Target, a Costars domain-containing protein from Rhizoctonia solani: MVNTEKEVELLKKEIKRLGEKPPAGQPGIAVVKFGKLVLDERVNNTFEALNNTLRSAKRKGVLTFQGEMLLQGAHNNVDVVLLQDESNEQ

Starting binder, a 119-residue nanobody: EVQLLESGGGLVQPGGSLRLSCAASGRTDNLYLMAWFRQAPGKERELVSEIWSTGSTDYADSVKGRFTISRDNSKNTLYLQMNSLKPEDTAVYYCNAVRPSSSGTLVYWGQGTLVTVSS

Computed backbone of the complex, before any changes:
């Protein structure tokens, strides 16, 4: 099965690829709408369970988004905010 | 800069309650997100709950309904009310705060406070 740490690192790359630098005064290394992630062909080919990877990354503090689980459609406009670009640190 | 200091940890019996506090000092006027994380022995640190500057809150599934996050802006203090504590809640609890910076994001961590739930 897929290694969670590897999946989180791949997710960081996709957020940087698809995302944008947030406006001044807003936090994040990169920000992307959930809808853009979930509809992207490369993301679909890379992650078996994007929501599981997102929730794991949020649990680790690598990224954040408002809510506990993101659903395609209902949460397409929720920002996924990348907070850490480095290896997992305490 | 921002300094975070946790307090309120200790030893408690299963079913008991504790309230954790995190005092924020320094540049506290732009803390867009505050959160509690915990790290149990032999496990990775994990998000417990977070509160956004808008007042919205999120909880890990394992604590939902038992823990309540809150924030007192007049005291620059974050709280975690922990009820119906279980042995699996045993961990070092860390306060976390996020603010924007010109280069992206500044993330701050406290030193942690130990919570032990045991008979």
């Amino acid at each position: 099965m897929v290694n969670t740490e590897k999946e989180v690192e791949l997710l960081k790359k996709e957020i940087k690829r698809l995302g944008e630098k947030p406006p001044a005064g807003q936090p994040g290394i990169a920000v992307v709408k959930f809808g853009k992630l979930v509809l992207d062909e490369r993301v679909n080919n890379t992650f078996e369970a994007l929501n599981n990877t997102l929730r794991s990354a949020k649990r680790k503090g690598v990224l954040t988004f408002q809510g506990e689980m993101l659903l395609q459609g209902a949460h397409n406009n929720v920002d996924v905010v990348l907070l850490q670009d480095e290896s997992n640190e305490q | 800069e921002v300094q975070l200091l946790e307090s309120g940890g200790g030893l408690v019996q299963p079913g008991g309650s504790l309230r954790l506090s995190c005092a924020a000092s320094g540049r506290t006027d732009n803390l867009y997100l505050m959160a509690w994380f915990r790290q149990a022995p032999g496990k990775e640190r994990e998000l417990v709950s977070e509160i956004w500057s808008t007042g919205s809150t999120d909880y890990a599934d394992s604590v939902k309904g038992r823990f309540t996050i809150s924030r007192d802006n007049s005291k620059n203090t974050l709280y975690l009310q922990m009820n119906s504590l279980k042995p699996e809640d045993t961990a070092v609890y860390y306060c976390n705060a996020v603010r924007p910076s010109s280069s992206g994001t500044l993330v701050y961590w406290g030193q942690g406070t130990l919570v032990t739930v045991s008979s």

The site combines the target's helical residues E5, R55 and K58 to K60 with loops that include A24 to G28, G61, T64 to E68 and L83. Numbering runs sequentially along each chain and follows no antibody scheme. All structures and binding outcomes here come from computation, not experiment. Each candidate is made from, and compared with, the template, meaning the best design so far.

## Candidate 1

Problem: Binder G104, in CDR3, only grazes target P27 and G28. What does G104→E do?

Solution: The mutation is predicted to be deleterious. No reliable pose emerges, perhaps because a long, charged side chain is hard to accommodate beside this loop.

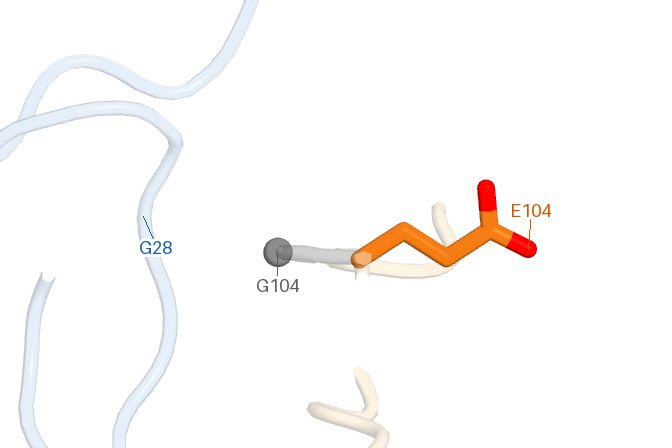
G104→E near target G28, with the old side chain gray, the new one orange and target residues blue. Each close-up shows one of several predicted models, with close polar atoms joined by dashes; the text follows the consensus of the predictions, so the two can differ.

## Candidate 2

Problem: In CDR3, P100 lies against target G25, Q26 and P27. How does P100→S fare?

Solution: It underperforms in silico, and its placement is uncertain. Proline's ring probably supplies both packing surface and loop rigidity that serine lacks.

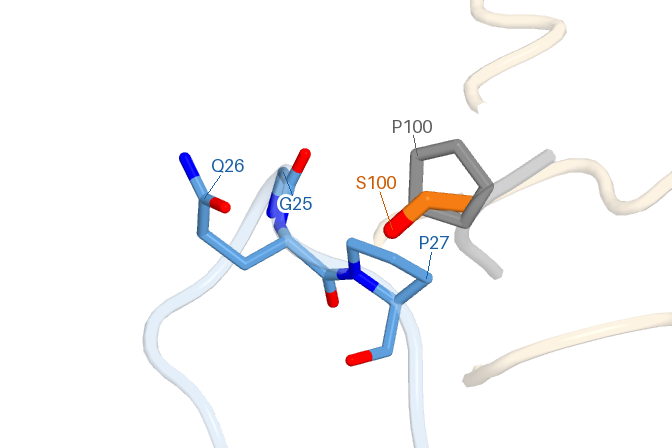
P100→S beside target G25, Q26 and P27.

## Candidate 3

Problem: L33 in CDR1 rests on target T64. What follows from L33→V?

Solution: A much weaker binder is expected, with no dependable pose. The shorter valine may fail to reach the threonine.

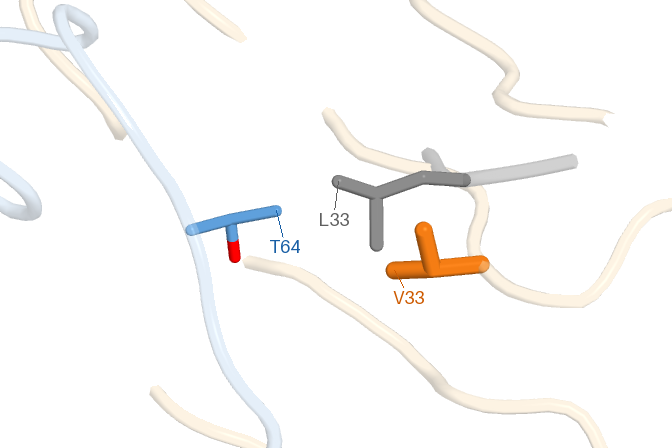
L33→V beside target T64.

## Candidate 4

Problem: Y32 in CDR1 packs against target P27. What is the effect of Y32→I?

Solution: It is predicted to be strongly deleterious, and the complex cannot be modelled with confidence. Aromatic rings stack well on proline, and isoleucine offers no such flat face.

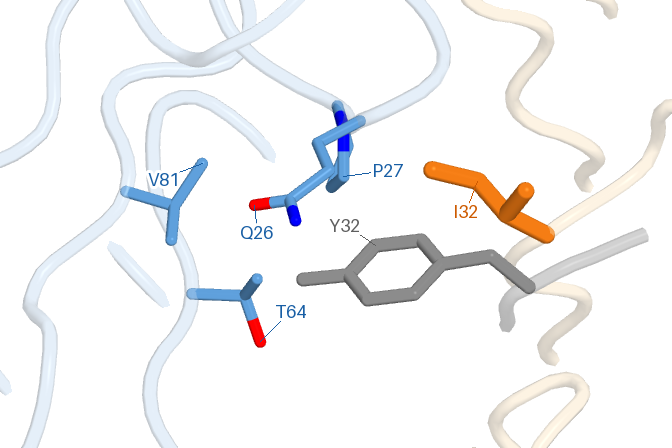
Y32→I with target Q26, P27, T64 and V81.

## Candidate 5

Problem: With the binder's Y32 still on target P27, what does Y32→W do?

Solution: This candidate outperforms in silico and becomes the template. Tryptophan keeps P27 and adds target Q26, T64 and V81, suggesting that its broader ring bridges separate parts of the site.

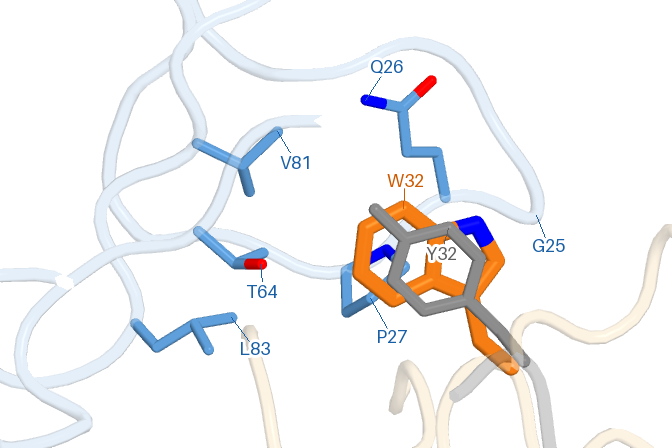
Y32→W among target G25, Q26, P27, T64, V81 and L83.

## Candidate 6

Problem: S56 in CDR2 touches and hydrogen-bonds to target Q66. How does S56→Y compare?

Solution: It is expected to be a stronger binder and is carried forward. Tyrosine packs on Q66 and hydrogen-bonds to target K58 and the G67 backbone. Binder D58 gives up its G67 contacts, while binder D61 is no longer close to the like-charged target E68. A ring with a polar tip seems to let one residue both pack and bond.

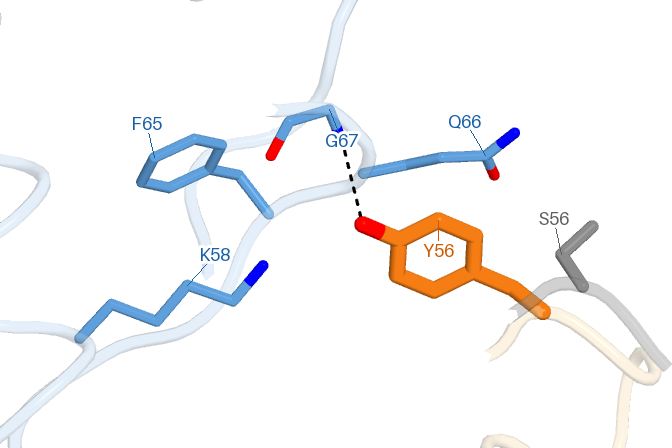
S56→Y with target K58, F65, Q66 and G67.

## Candidate 7

Problem: The CDR2 residue Y59 has no lasting target contact in this template. What comes of Y59→F?

Solution: The change is predicted to be neutral, so the template stays. Phenylalanine makes no steady contact either, and the hydroxyl appears dispensable.

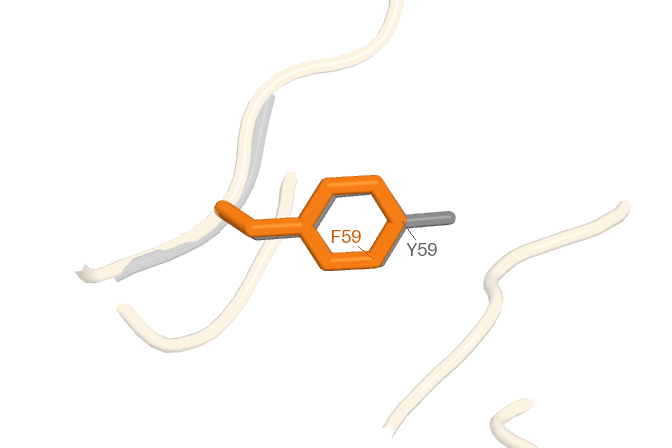
Y59→F, with no target residue close enough to draw.

## Candidate 8

Problem: Binder W32 now lies against target Q26, P27 and T64. What happens with W32→L?

Solution: The candidate underperforms badly in silico and yields no trustworthy pose. Leucine and isoleucine both fare poorly here, so aromatic shape probably matters beyond hydrophobicity.

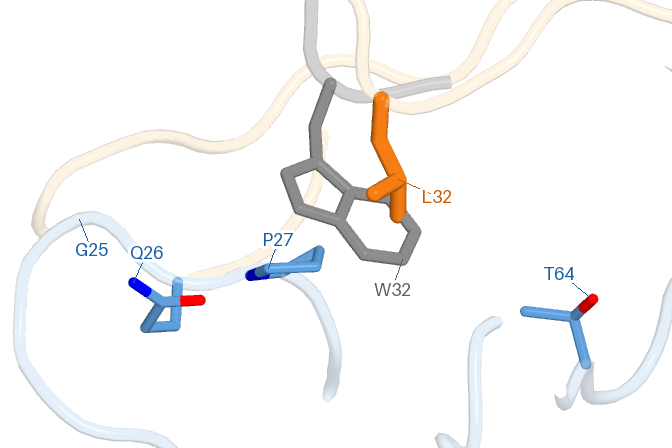
W32→L with target G25, Q26, P27 and T64.

## Candidate 9

Problem: Binder Y56 packs on target Q66 and bonds to K58 and the G67 backbone. What does Y56→R do?

Solution: Weaker binding is expected. Arginine retains the Q66 packing but neither hydrogen bond, although binder D58 recovers G67 and W32 reaches target V81. A positive charge is probably a poor neighbor for the target's K58.

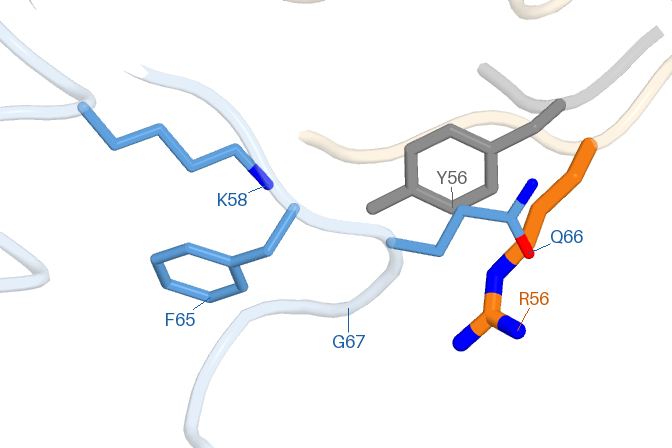
Y56→R with target K58, F65, Q66 and G67.

## Candidate 10

Problem: W52 in CDR2 covers target T64, F65 and Q66, while P100 meets target G25 to P27. How does W52→I/P100→V fare?

Solution: The pair is predicted to be strongly deleterious, leaving the pose unresolved. Two packing rings disappear at once, so their shares of the loss cannot be separated.

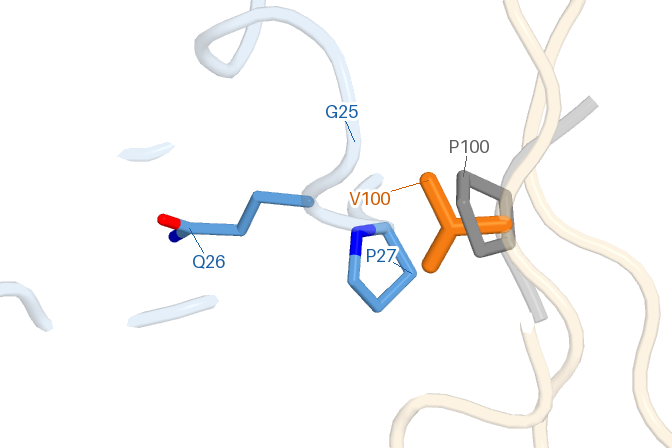
P100→V near target G25, Q26 and P27, with the variant laid onto the earlier pose.

## Candidate 11

Problem: Neither Y59 in CDR2 nor L106 in CDR3 steadily touches the target. What results from Y59→F/L106→S?

Solution: The combination outperforms in silico, and both mutations enter the template. Neither new residue makes a steady contact, though binder D58 now packs on target K58. Since Y59→F alone is neutral, L106→S or the pairing is implicated, but the contacts do not show why.

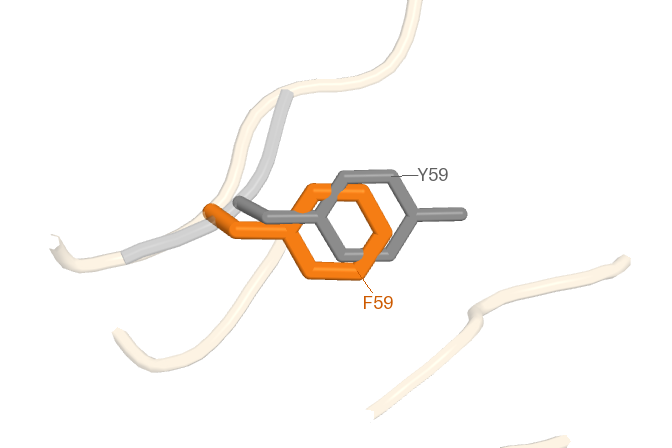
Y59→F, with no target residue within drawing range.

## Candidate 12

Problem: T105 in CDR3 hydrogen-bonds to the backbone of target G28. What is the effect of T105→F?

Solution: This is expected to be a much weaker binder. The pose shifts, with phenylalanine on target V31 and V81. Binder T54 gains target Q66 and W32 gains V81, but W32 leaves P27, and binder E50 and Y56 lose their hydrogen bonds to target T64 and K58. The ring apparently cannot replace a small polar anchor.

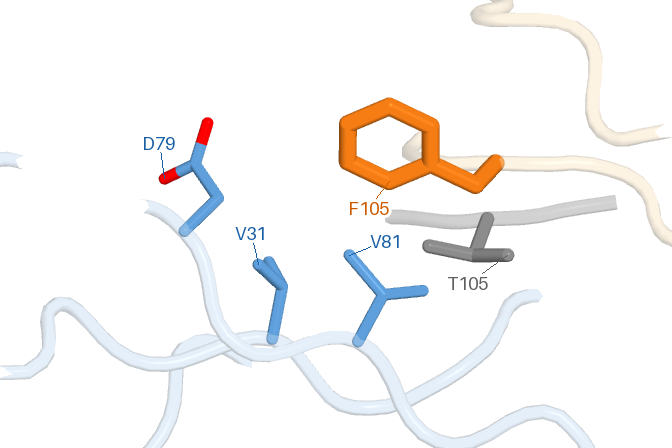
T105→F with target V31, D79 and V81, the old binder laid onto the new pose.

## Candidate 13

Problem: Binder W52 spans target T64 to Q66. What follows from W52→S?

Solution: It underperforms by a wide margin in silico. Serine touches only Q66, and the binder moves: W32 trades target P27 for Q66 and V81, and Y56 trades target K58 and Q66 for packing on G67. The large ring likely holds the binder in register.

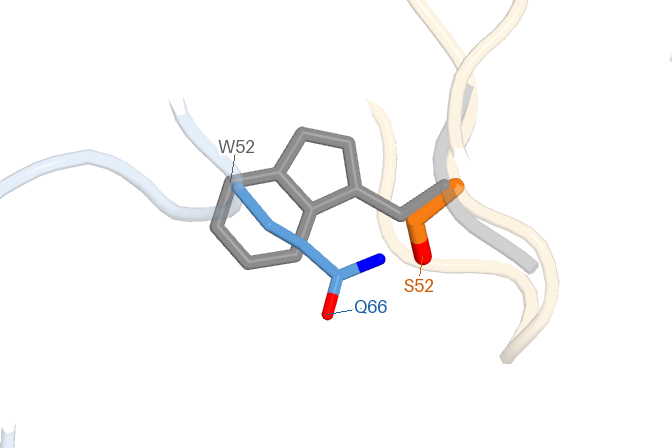
W52→S beside target Q66, the old binder laid onto the new pose.

## Candidate 14

Problem: Given binder T105's bond to the target G28 backbone, what does T105→R do?

Solution: The mutation is predicted to be deleterious. Arginine finds no stable partner, and despite new contacts elsewhere, binder E50 and Y56 lose their hydrogen bonds to target T64 and K58. As with phenylalanine, a large side chain seems unable to do the job of threonine's short hydroxyl-bearing one.

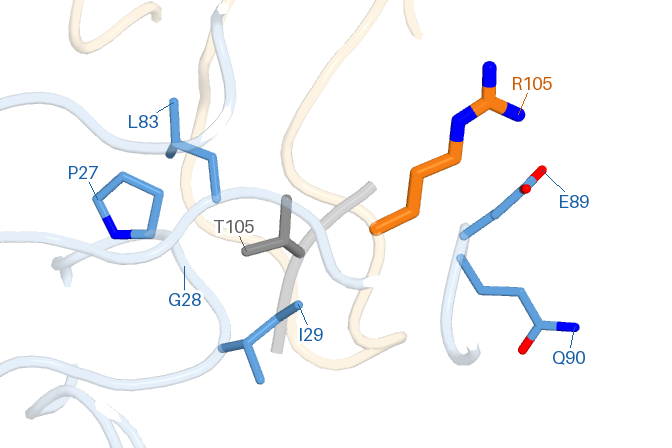
T105→R with target P27, G28, I29, L83, E89 and Q90.

## Candidate 15

Problem: Binder L33 still sits on target T64. How does L33→F compare?

Solution: A weaker binder is expected. Phenylalanine keeps T64, but the pose shifts, taking binder W32 from target P27 to D79 and V81 and breaking the same E50 and Y56 hydrogen bonds. With valine also unfavorable, the space seems sized for leucine.

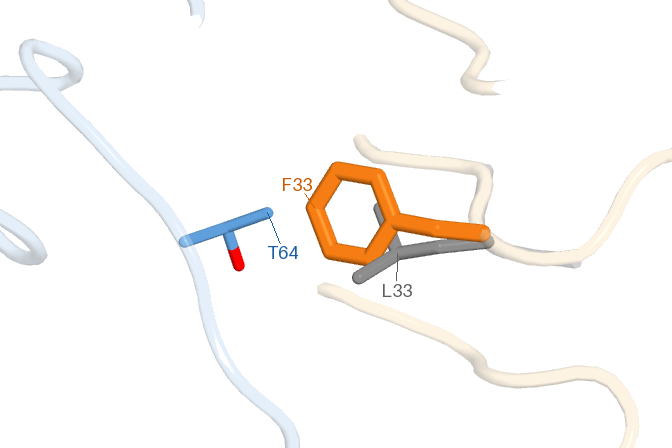
L33→F beside target T64, the old binder laid onto the new pose.

## Candidate 16

Problem: E50 in CDR2 forms a salt bridge with target K58 and a hydrogen bond with target T64. What comes of E50→H?

Solution: It is predicted to be strongly deleterious. Histidine only brushes both residues, while binder L33 loses T64 and Y56 loses K58. The negative charge probably secures the lysine and supports the contacts around it.

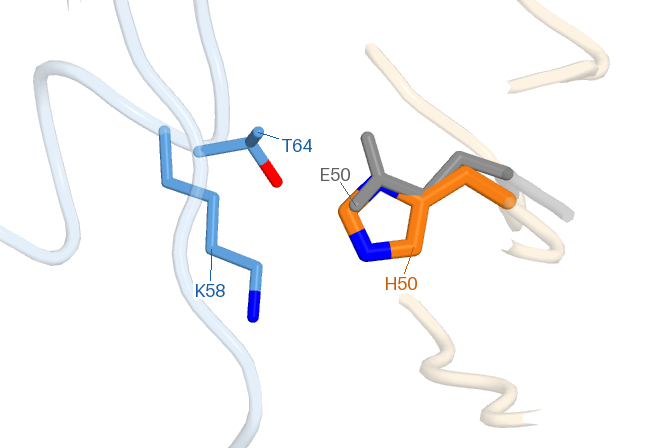
E50→H with target K58 and T64.

## Candidate 17

Problem: Binder G104 has just a glancing contact with target P27 and G28. What happens with G104→A?

Solution: The candidate outperforms in silico and becomes the template. Alanine has no steady contact itself, but binder S101 gains a backbone-to-backbone hydrogen bond with target G25. A methyl group may steady CDR3 without glutamate's bulk or charge.

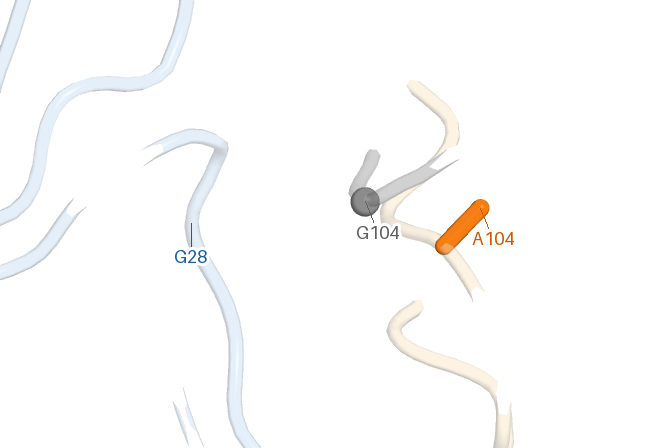
G104→A near target G28.

## Candidate 18

Problem: In CDR3, S102 skims target A24 and G25, and S106 has no lasting contact. What does S102→G/S106→G do?

Solution: Binding is expected to weaken. Neither glycine holds a contact. Binder W32 and T54 gain contacts, but the binder's S101 bond to G25, E50 bond to T64 and D58 salt bridge to K58 all disappear. Extra loop flexibility may be the cause, though neither mutation is tested alone.

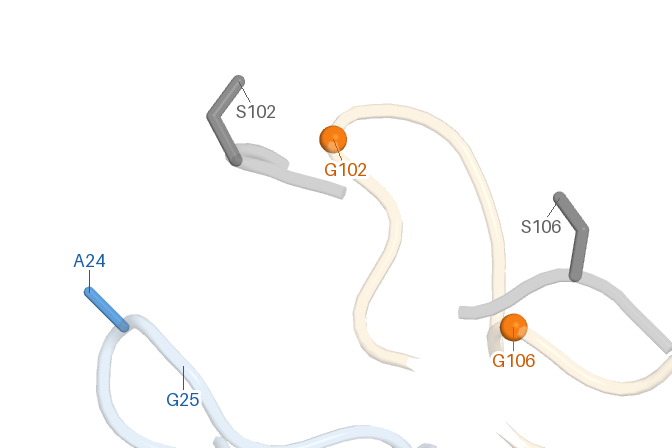
S102→G/S106→G with target A24 and G25.

## The resulting design

The best design is candidate 17, carrying Y32→W/S56→Y/Y59→F/G104→A/L106→S. It far outperforms the starting nanobody in silico, and its interface is modelled with confidence.

Final sequence: EVQLLESGGGLVQPGGSLRLSCAASGRTDNLWLMAWFRQAPGKERELVSEIWSTGYTDFADSVKGRFTISRDNSKNTLYLQMNSLKPEDTAVYYCNAVRPSSSATSVYWGQGTLVTVSS

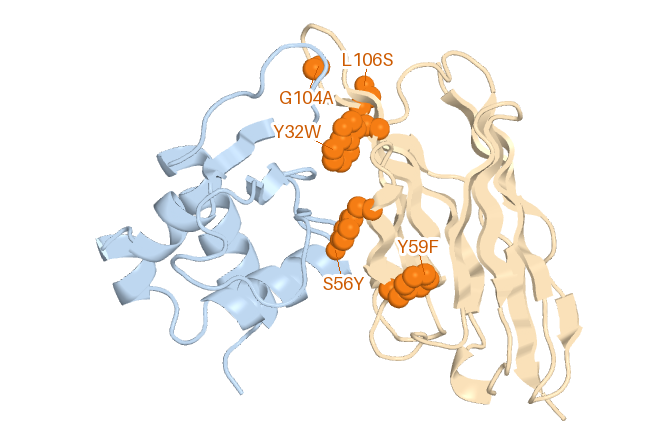
The whole final complex, with the target pale blue, the binder pale orange and side chains that differ from the start as orange spheres.

## What this target wants

Against the target's G25 to G28 loop, the predictions favor an aromatic at binder position 32, preferably tryptophan, along with proline at 100 and threonine at 105. Nearby, they favor a small alanine at 104, and serine at 106 as tested alongside F59.

Along target T64 to G67, they favor leucine at binder position 33, tryptophan at 52 and tyrosine at 56. The target's K58 is best met by that tyrosine and by acidic residues, the binder's E50 and D58. The framework adds modelled salt bridges that no candidate tests: binder E44, E46, D61 and K64 pair with target K60, R59, R55 and E68, respectively.

The predictions argue against aliphatic replacements at binder position 32, resizing L33, shrinking W52, removing the charge at 50, placing arginine at 56, putting large side chains at 104 or 105, and introducing glycines at 102 and 106 together. They favor preserving the existing fit, since new contacts repeatedly fail to compensate when W32 leaves target P27 or the bonds to target K58 and T64 break.